The target is an HxlR family transcriptional regulator from Micrococcales, possibly a single domain of it.

Target sequence: MSTYGQFCGVARALDVVGERWTLLLVRELLVAPRRFTDLRDGLPGIAPNLLSRRLTALQDAGVVERRLADRGTVYALTPWGEELRGVVRELVRWAARSMAGGPAPDDAFHPEWLVVAMDALLDDVRTPRPVRVAVHVDGWWGTLDAGPDGVRVATGRPDDRPVDATVSAPGPLLLGVASGAVPFASLATAGLVSGDADAAQAVLAAHV

Starting nanobody, numbered sequentially along the chain: EVQLVESGGGLVQAGGSLRLSCVASGITIINSVLAWYRQPPGNERDWVATIYYGSTTYADSVKGRFTVSRDNAKNTLYLQMNSLEPEDTATYYCWDALREIWGQGTLVTVSS

The two are predicted to dock like this:
Amino acid sequence: MSTYGQFCGVARALDVVGERWTLLLVRELLVAPRRFTDLRDGLPGIAPNLLSRRLTALQDAGVVERRLADRGTVYALTPWGEELRGVVRELVRWAARSMAGGPAPDDAFHPEWLVVAMDALLDDVRTPRPVRVAVHVDGWWGTLDAGPDGVRVATGRPDDRPVDATVSAPGPLLLGVASGAVPFASLATAGLVSGDADAAQAVLAAHV
Amino acid sequence: EVQLVESGGGLVQAGGSLRLSCVASGITIINSVLAWYRQPPGNERDWVATIYYGSTTYADSVKGRFTVSRDNAKNTLYLQMNSLEPEDTATYYCWDALREIWGQGTLVTVSS
């Protein structure tokens, strides 16, 4: 157990989340409560004993708690752990420029990572009227609900209410558009937008 | 000068296969948003498939039968078409959505 021994908010934060894998573990839990095996699968390359040690450290720090669910124990963020959403959001925004060159050939991509990424990249988006955009990536569905108060990103098919537009695209391309690295027109002219393209643009590319 | 040149079209019987190529010059395709479109006789161009790096998406009418791919070393986009049907008859175009450039097209005719 190492600490920096510094009365500094950055140092205190890193004493809790500064170990390798720890913030990626938080990323997984920001999406949903997870069983141990789900966490391992969402963190390609992590050793199971390391995952166990990281979870124990986060529980001891009050960031993570175990909960009983219908199918056994899941891990979830505590209310204090949920406040790391803002930290993760700023890491996504800060790293976005370094990702402009696109994915490397061996990069993993899990569509559920879009929940955290879109939350971060669309944080400043506002629309004067409610706008609903469905997103479909390789069998995964998400919903972007924009309005005067911001954009909510959720996993799941749109319910029985109509959507203004549907974007069916490769995940890396959606990230490129949301970050401003790729023009929205590249989605629309590549056959990837159905419905109201202006509505989709207002949500995905508002300030780019 | 940037050009996209399609080839590989021709006459094929229903149930058959054909592979189209689109060779790019004046750019590298690795960072582009590339798509295949087709224009059936007397109709507008319809979207077929899109590729961005290694990630692809397809129109419902071609899913499971068509595969888009690319060879970065040859600067070439491919469309592998299997289980062809007469309704697939069209002129096939490649499209660079980032640069907004069309190729000249290559005709595919699927006979019954």

All structures and binding changes here are computed predictions, and none has been confirmed by measurement.

## Round 1: Y52K and Y53R

Can you say whether the nanobody attaches better after Y52K and Y53R in CDR2? No, it is predicted to attach far less well, with no reliable pose. In the starting template, Y52 rests on target P172 and L173, while Y53 lies against G102 and P103 and hydrogen-bonds to the G101 backbone. Flexible, charged side chains probably replace these rings poorly.

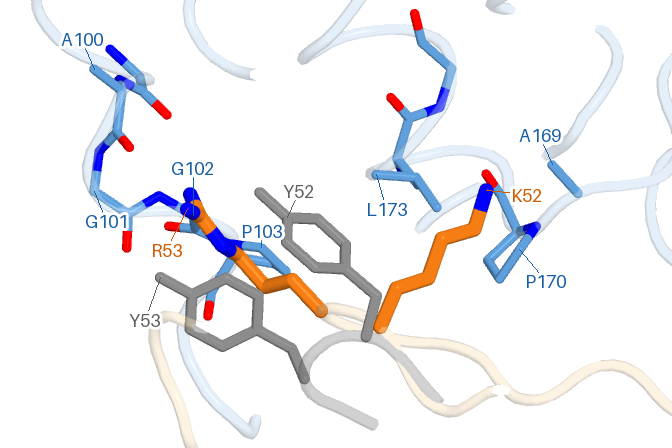
Y52K and Y53R laid onto the template's pose near target G101, P103 and L173, with old side chains gray, new ones orange and target residues blue. Only one of the repeated predictions is pictured each time, with dashes for its possible hydrogen bonds; the text counts only contacts that most of the models share.

## Round 2: S55V

Is S55V, in CDR2, predicted to strengthen or weaken binding? It is predicted to weaken it greatly. The template's S55 touches target P170, but the variant has no dependable placement. Valine branches right beside the backbone, which may strain this loop.

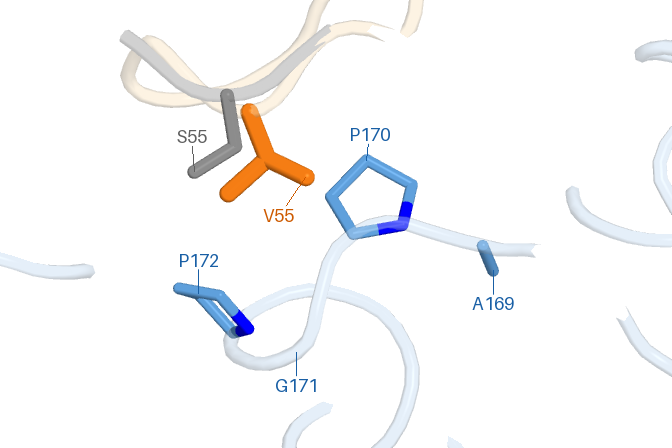
S55V superimposed on the template's pose beside target P170 and P172.

## Round 3: T50V and Y53L

Does binding rise after T50V and Y53L? No, predicted binding stays flat, and the template is kept. V50 still touches target L192 but lacks the hydroxyl that bonded to the A190 backbone. L53 loses the G101 hydrogen bond and nestles against target G101, G102 and P172. Elsewhere, binder W47 loses its hold on A190 and G191, while binder Y37 and T57 gain bonds to the target backbone, perhaps compensating.

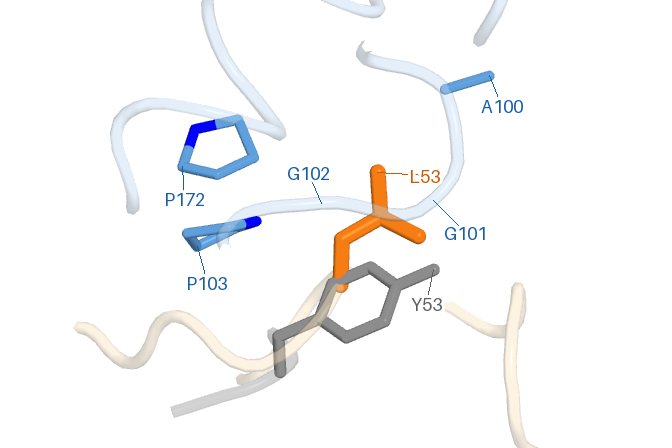
Y53L beside target G101, G102 and P172.

## Round 4: Y53L and A97T

Would you expect better attachment after Y53L and A97T? No, the model has it attaching less well, without a convincing pose. The template's small A97, in CDR3, sits against target S186, where threonine may be too bulky. Y53L was tolerated alongside T50V, so suspicion falls on A97T, though it is not tested alone.

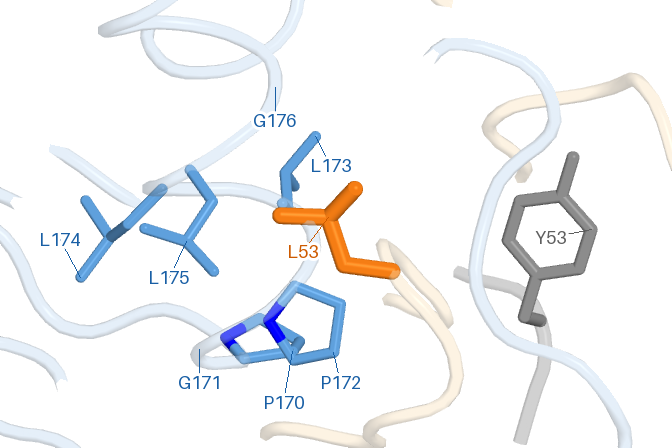
Y53L overlaid on the template's pose near target P172 and L173.

## Round 5: S55Y

Should S55Y strengthen or weaken binding? It is predicted to strengthen it, and this variant becomes the template. Where serine touched only target P170, tyrosine also reaches P103 and P172. Aromatic faces stack well on proline rings, which probably explains the gain. Given the valine result, shape seems to matter more here than simply adding nonpolar surface.

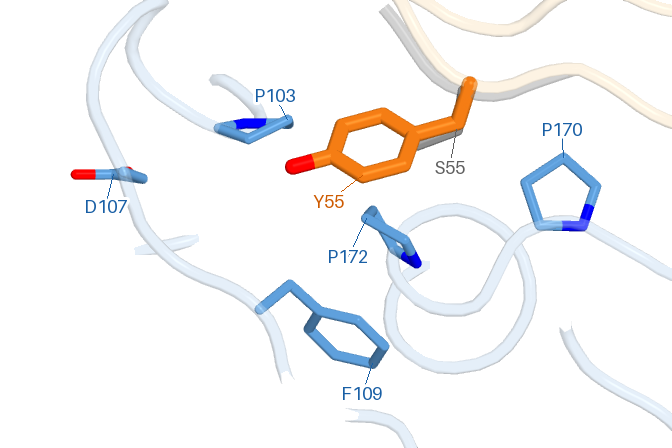
S55Y among target P103, P170 and P172.

## Round 6: Y52R and Y53F

Does binding rise after Y52R and Y53F? No, predicted binding falls steeply, and no trustworthy pose emerges. Y53F keeps its ring but drops the hydroxyl that can bond to target G101. Y52R puts a charge by nonpolar target P172 and L173, the likelier problem, since a variant with leucine at 53 held up without that bond.

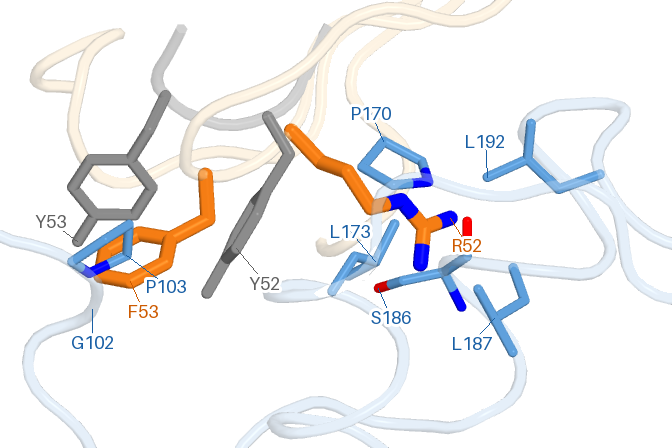
Y52R and Y53F laid onto the template's pose near target G102, P103 and L173.

## Round 7: T50Y and Y55I

Does the nanobody attach better with T50Y and Y55I? No, it is expected to attach much less well, and its placement is uncertain. Binder T50 fits against target A190 and L192, where tyrosine may lack room. Y55I removes the ring covering the target's prolines. Either change could be responsible.

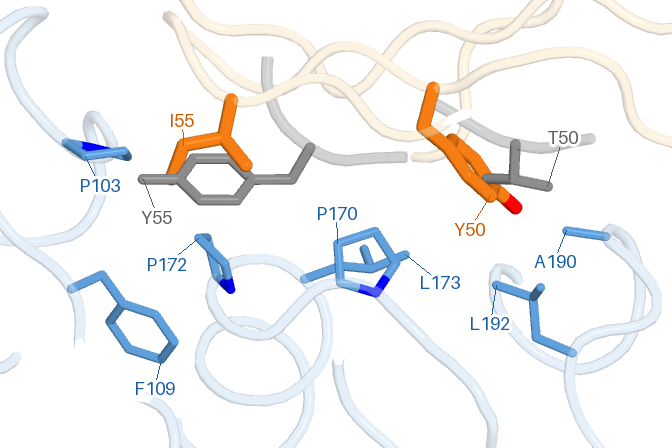
T50Y and Y55I with target P170, P172, A190 and L192.

## Round 8: T50V and Y52P

Are T50V and Y52P predicted to strengthen or weaken binding? They are predicted to weaken it severely, leaving no reliable pose. T50V, which removes a hydrogen bond to target A190, was tolerated in round 3, so proline is the stronger suspect. It takes away the ring on target P172 and L173 and constrains the CDR2 backbone.

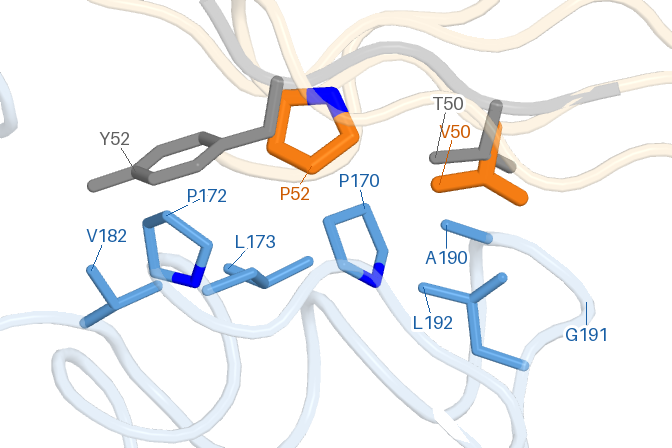
T50V and Y52P superimposed on the template's pose near target P172, L173 and A190.

## Round 9: T50W

Does binding rise after T50W? No, computed binding drops sharply, with no credible pose. Tryptophan probably overfills the space that threonine occupies beside target A190 and L192. Crowding fits the other variants here too: the similarly sized valine can be accommodated, while the tyrosine variant fared badly.

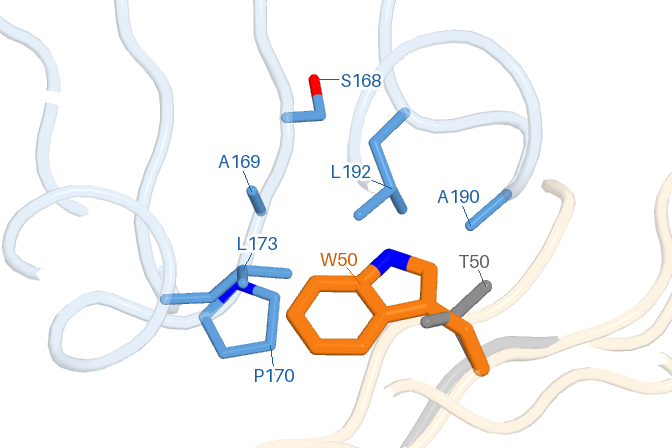
T50W overlaid on the template's pose beside target A190 and L192.

## Round 10: Y52F and Y55T

Can you tell whether Y52F and Y55T improve attachment? Predicted attachment is far poorer, and the pose is unresolved. F52 keeps a ring that could cover target P172 and L173, whereas T55 gives up the one on the prolines. Threonine branches like valine and isoleucine, suggesting that position 55 dislikes this shape, though Y52F may contribute.

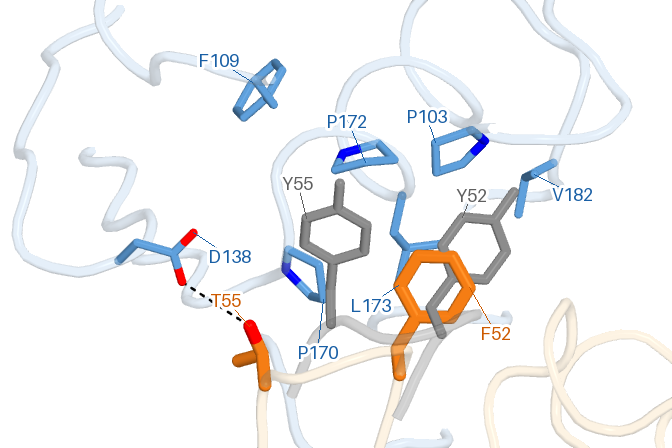
Y52F and Y55T near target P103, P170, P172 and L173.

## Round 11: V33L and T57K

Should V33L and T57K strengthen or weaken binding? Together they are predicted to strengthen it, and both enter the template. In CDR1, the longer L33 keeps valine's contacts with target L173 and S186 and adds A190. In CDR2, K57 retains target L192, reaches S168 and hydrogen-bonds to the G191 backbone. Extra reach plausibly helps, but neither mutation can take the credit alone.

The pose also shifts. Binder Y55 now bonds to the target's S168 backbone and lies against A169, P170 and L192. Binder Y52 trades P172 for P170, Y53 loses its G101 bond, and W47 leaves L192.

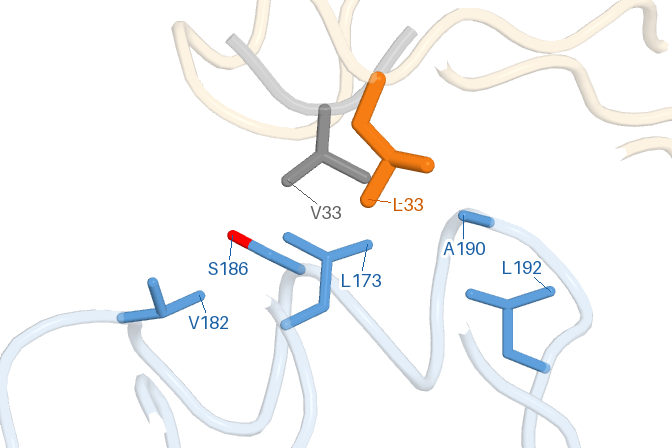
V33L beside target L173, S186 and A190.

## Round 12: A35D and W95M

Does binding rise after A35D and W95M? No, it is predicted to plunge, with no dependable pose. Binder W95, in CDR3, leans on target T189 and hydrogen-bonds to it, a role methionine is poorly equipped for. Binder A35, in CDR1, has no steady target contact, so contacts cannot explain any effect there, though aspartate might bury a charge.

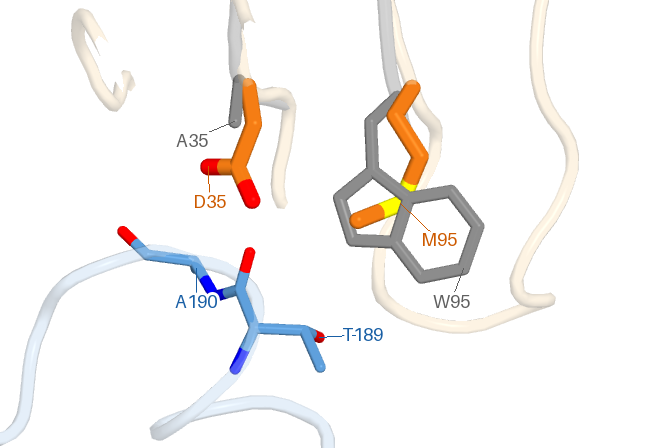
A35D and W95M laid onto the template's pose near target T189 and A190.

## Round 13: Y52R and Y55F

Would the nanobody attach better after Y52R and Y55F? No, modelled attachment is much weaker, and no pose is convincing. Arginine again replaces a ring on a nonpolar patch, now target P170 and L173. Phenylalanine lacks the hydroxyl that lets Y55 bond to target S168. The two costs cannot be separated.

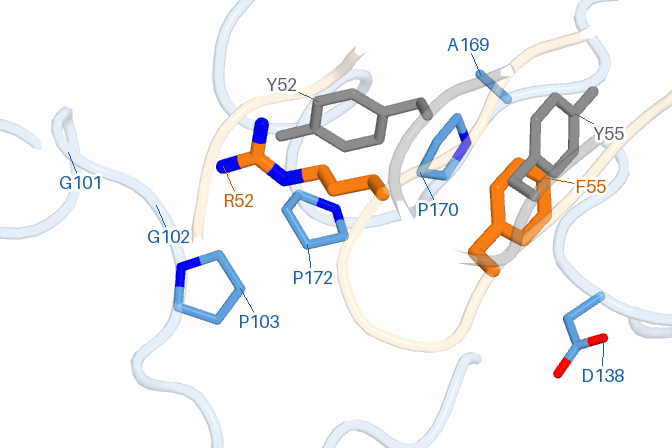
Y52R and Y55F near target A169, P170 and P172.

## Round 14: L33W and Y55I

Are L33W and Y55I predicted to strengthen or weaken binding? They are predicted to weaken it greatly, and the placement becomes unreliable. Tryptophan may crowd leucine's niche among target L173, S186 and A190. Isoleucine removes both the ring on target P170 and the bond to S168, so L33W need not be the cause.

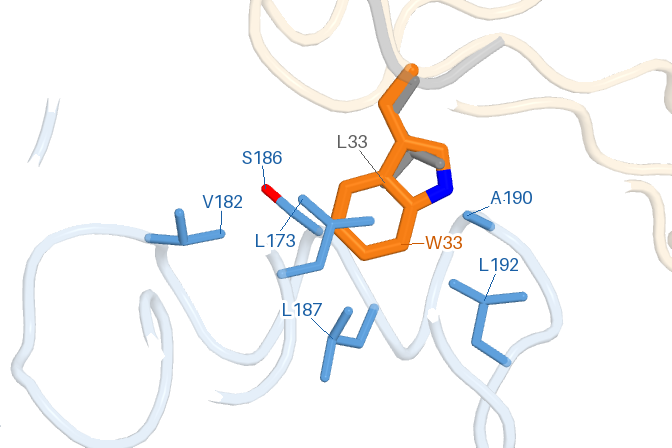
L33W superimposed on the template's pose among target L173, S186 and A190.

## Round 15: Y55H and K57R

Does binding rise after Y55H and K57R? No, predicted binding falls a long way, without a trustworthy pose. Histidine is shorter than tyrosine and may miss target S168. Arginine keeps lysine's charge, but its broad tip may fit poorly by the target's G191 backbone. Even chemically similar replacements can be costly together.

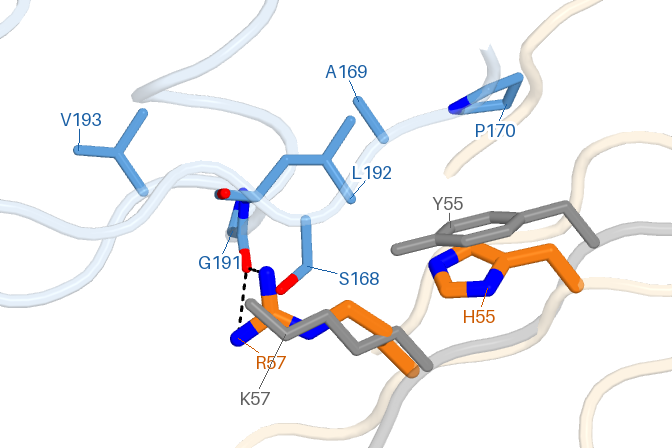
Y55H and K57R near target S168, P170, G191 and L192.

## Round 16: Y52W and L98F

Can you say whether attachment improves after Y52W and L98F? Yes, it is predicted to improve, and both mutations join the template. W52 keeps target P170 and L173 and regains P172. In CDR3, L98 only grazed target V182 and S186, whereas F98 settles against L173 and S186. Both larger rings plausibly cover the nonpolar patch more fully, though their separate shares are unknown.

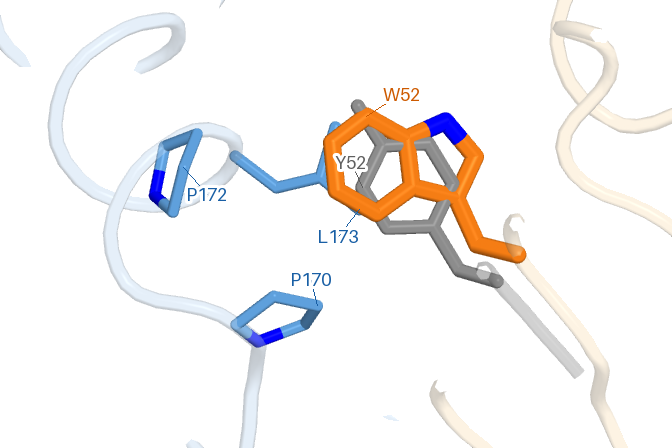
Y52W against target P170, P172 and L173.

## What the predictions favor

The best design carries V33L, Y52W, S55Y, T57K and L98F. It has a confidently modelled interface and is predicted to bind far better than the starting nanobody.

Final sequence: EVQLVESGGGLVQAGGSLRLSCVASGITIINSLLAWYRQPPGNERDWVATIWYGYTKYADSVKGRFTVSRDNAKNTLYLQMNSLEPEDTATYYCWDAFREIWGQGTLVTVSS

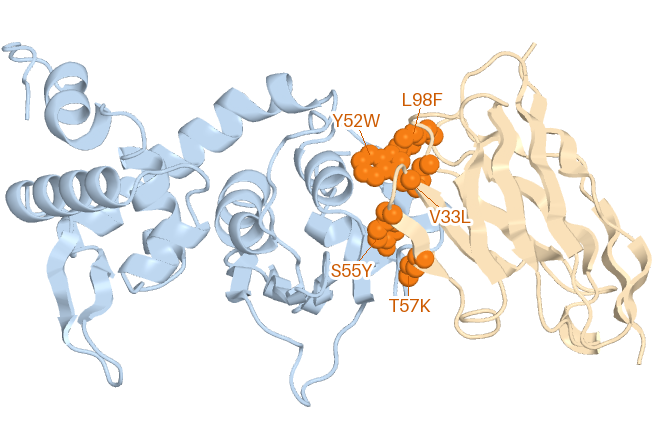
The final complex, with the target pale blue, the nanobody pale orange and side chains that differ from the start as orange spheres.

The predictions favor broad nonpolar cover over target P170, P172, L173 and S186, supplied by aromatic rings at binder positions 52 and 98 and leucine at 33. Position 55 does best with tyrosine, which offers both a ring for P170 and a hydroxyl for S168.

Along target T189 to L192, they favor hydrogen bonds to the backbone, made by binder Y37, W47, T50, K57 and W95. Position 50 needs a small side chain, and position 97 probably does too.

They argue against bulk at 50, branching beside the backbone at 55, and positive charge or proline at 52. Replacing W95 or putting tryptophan at 33 also looks risky. Apart from S55V and T50W, these warnings rest on paired mutations and are less certain.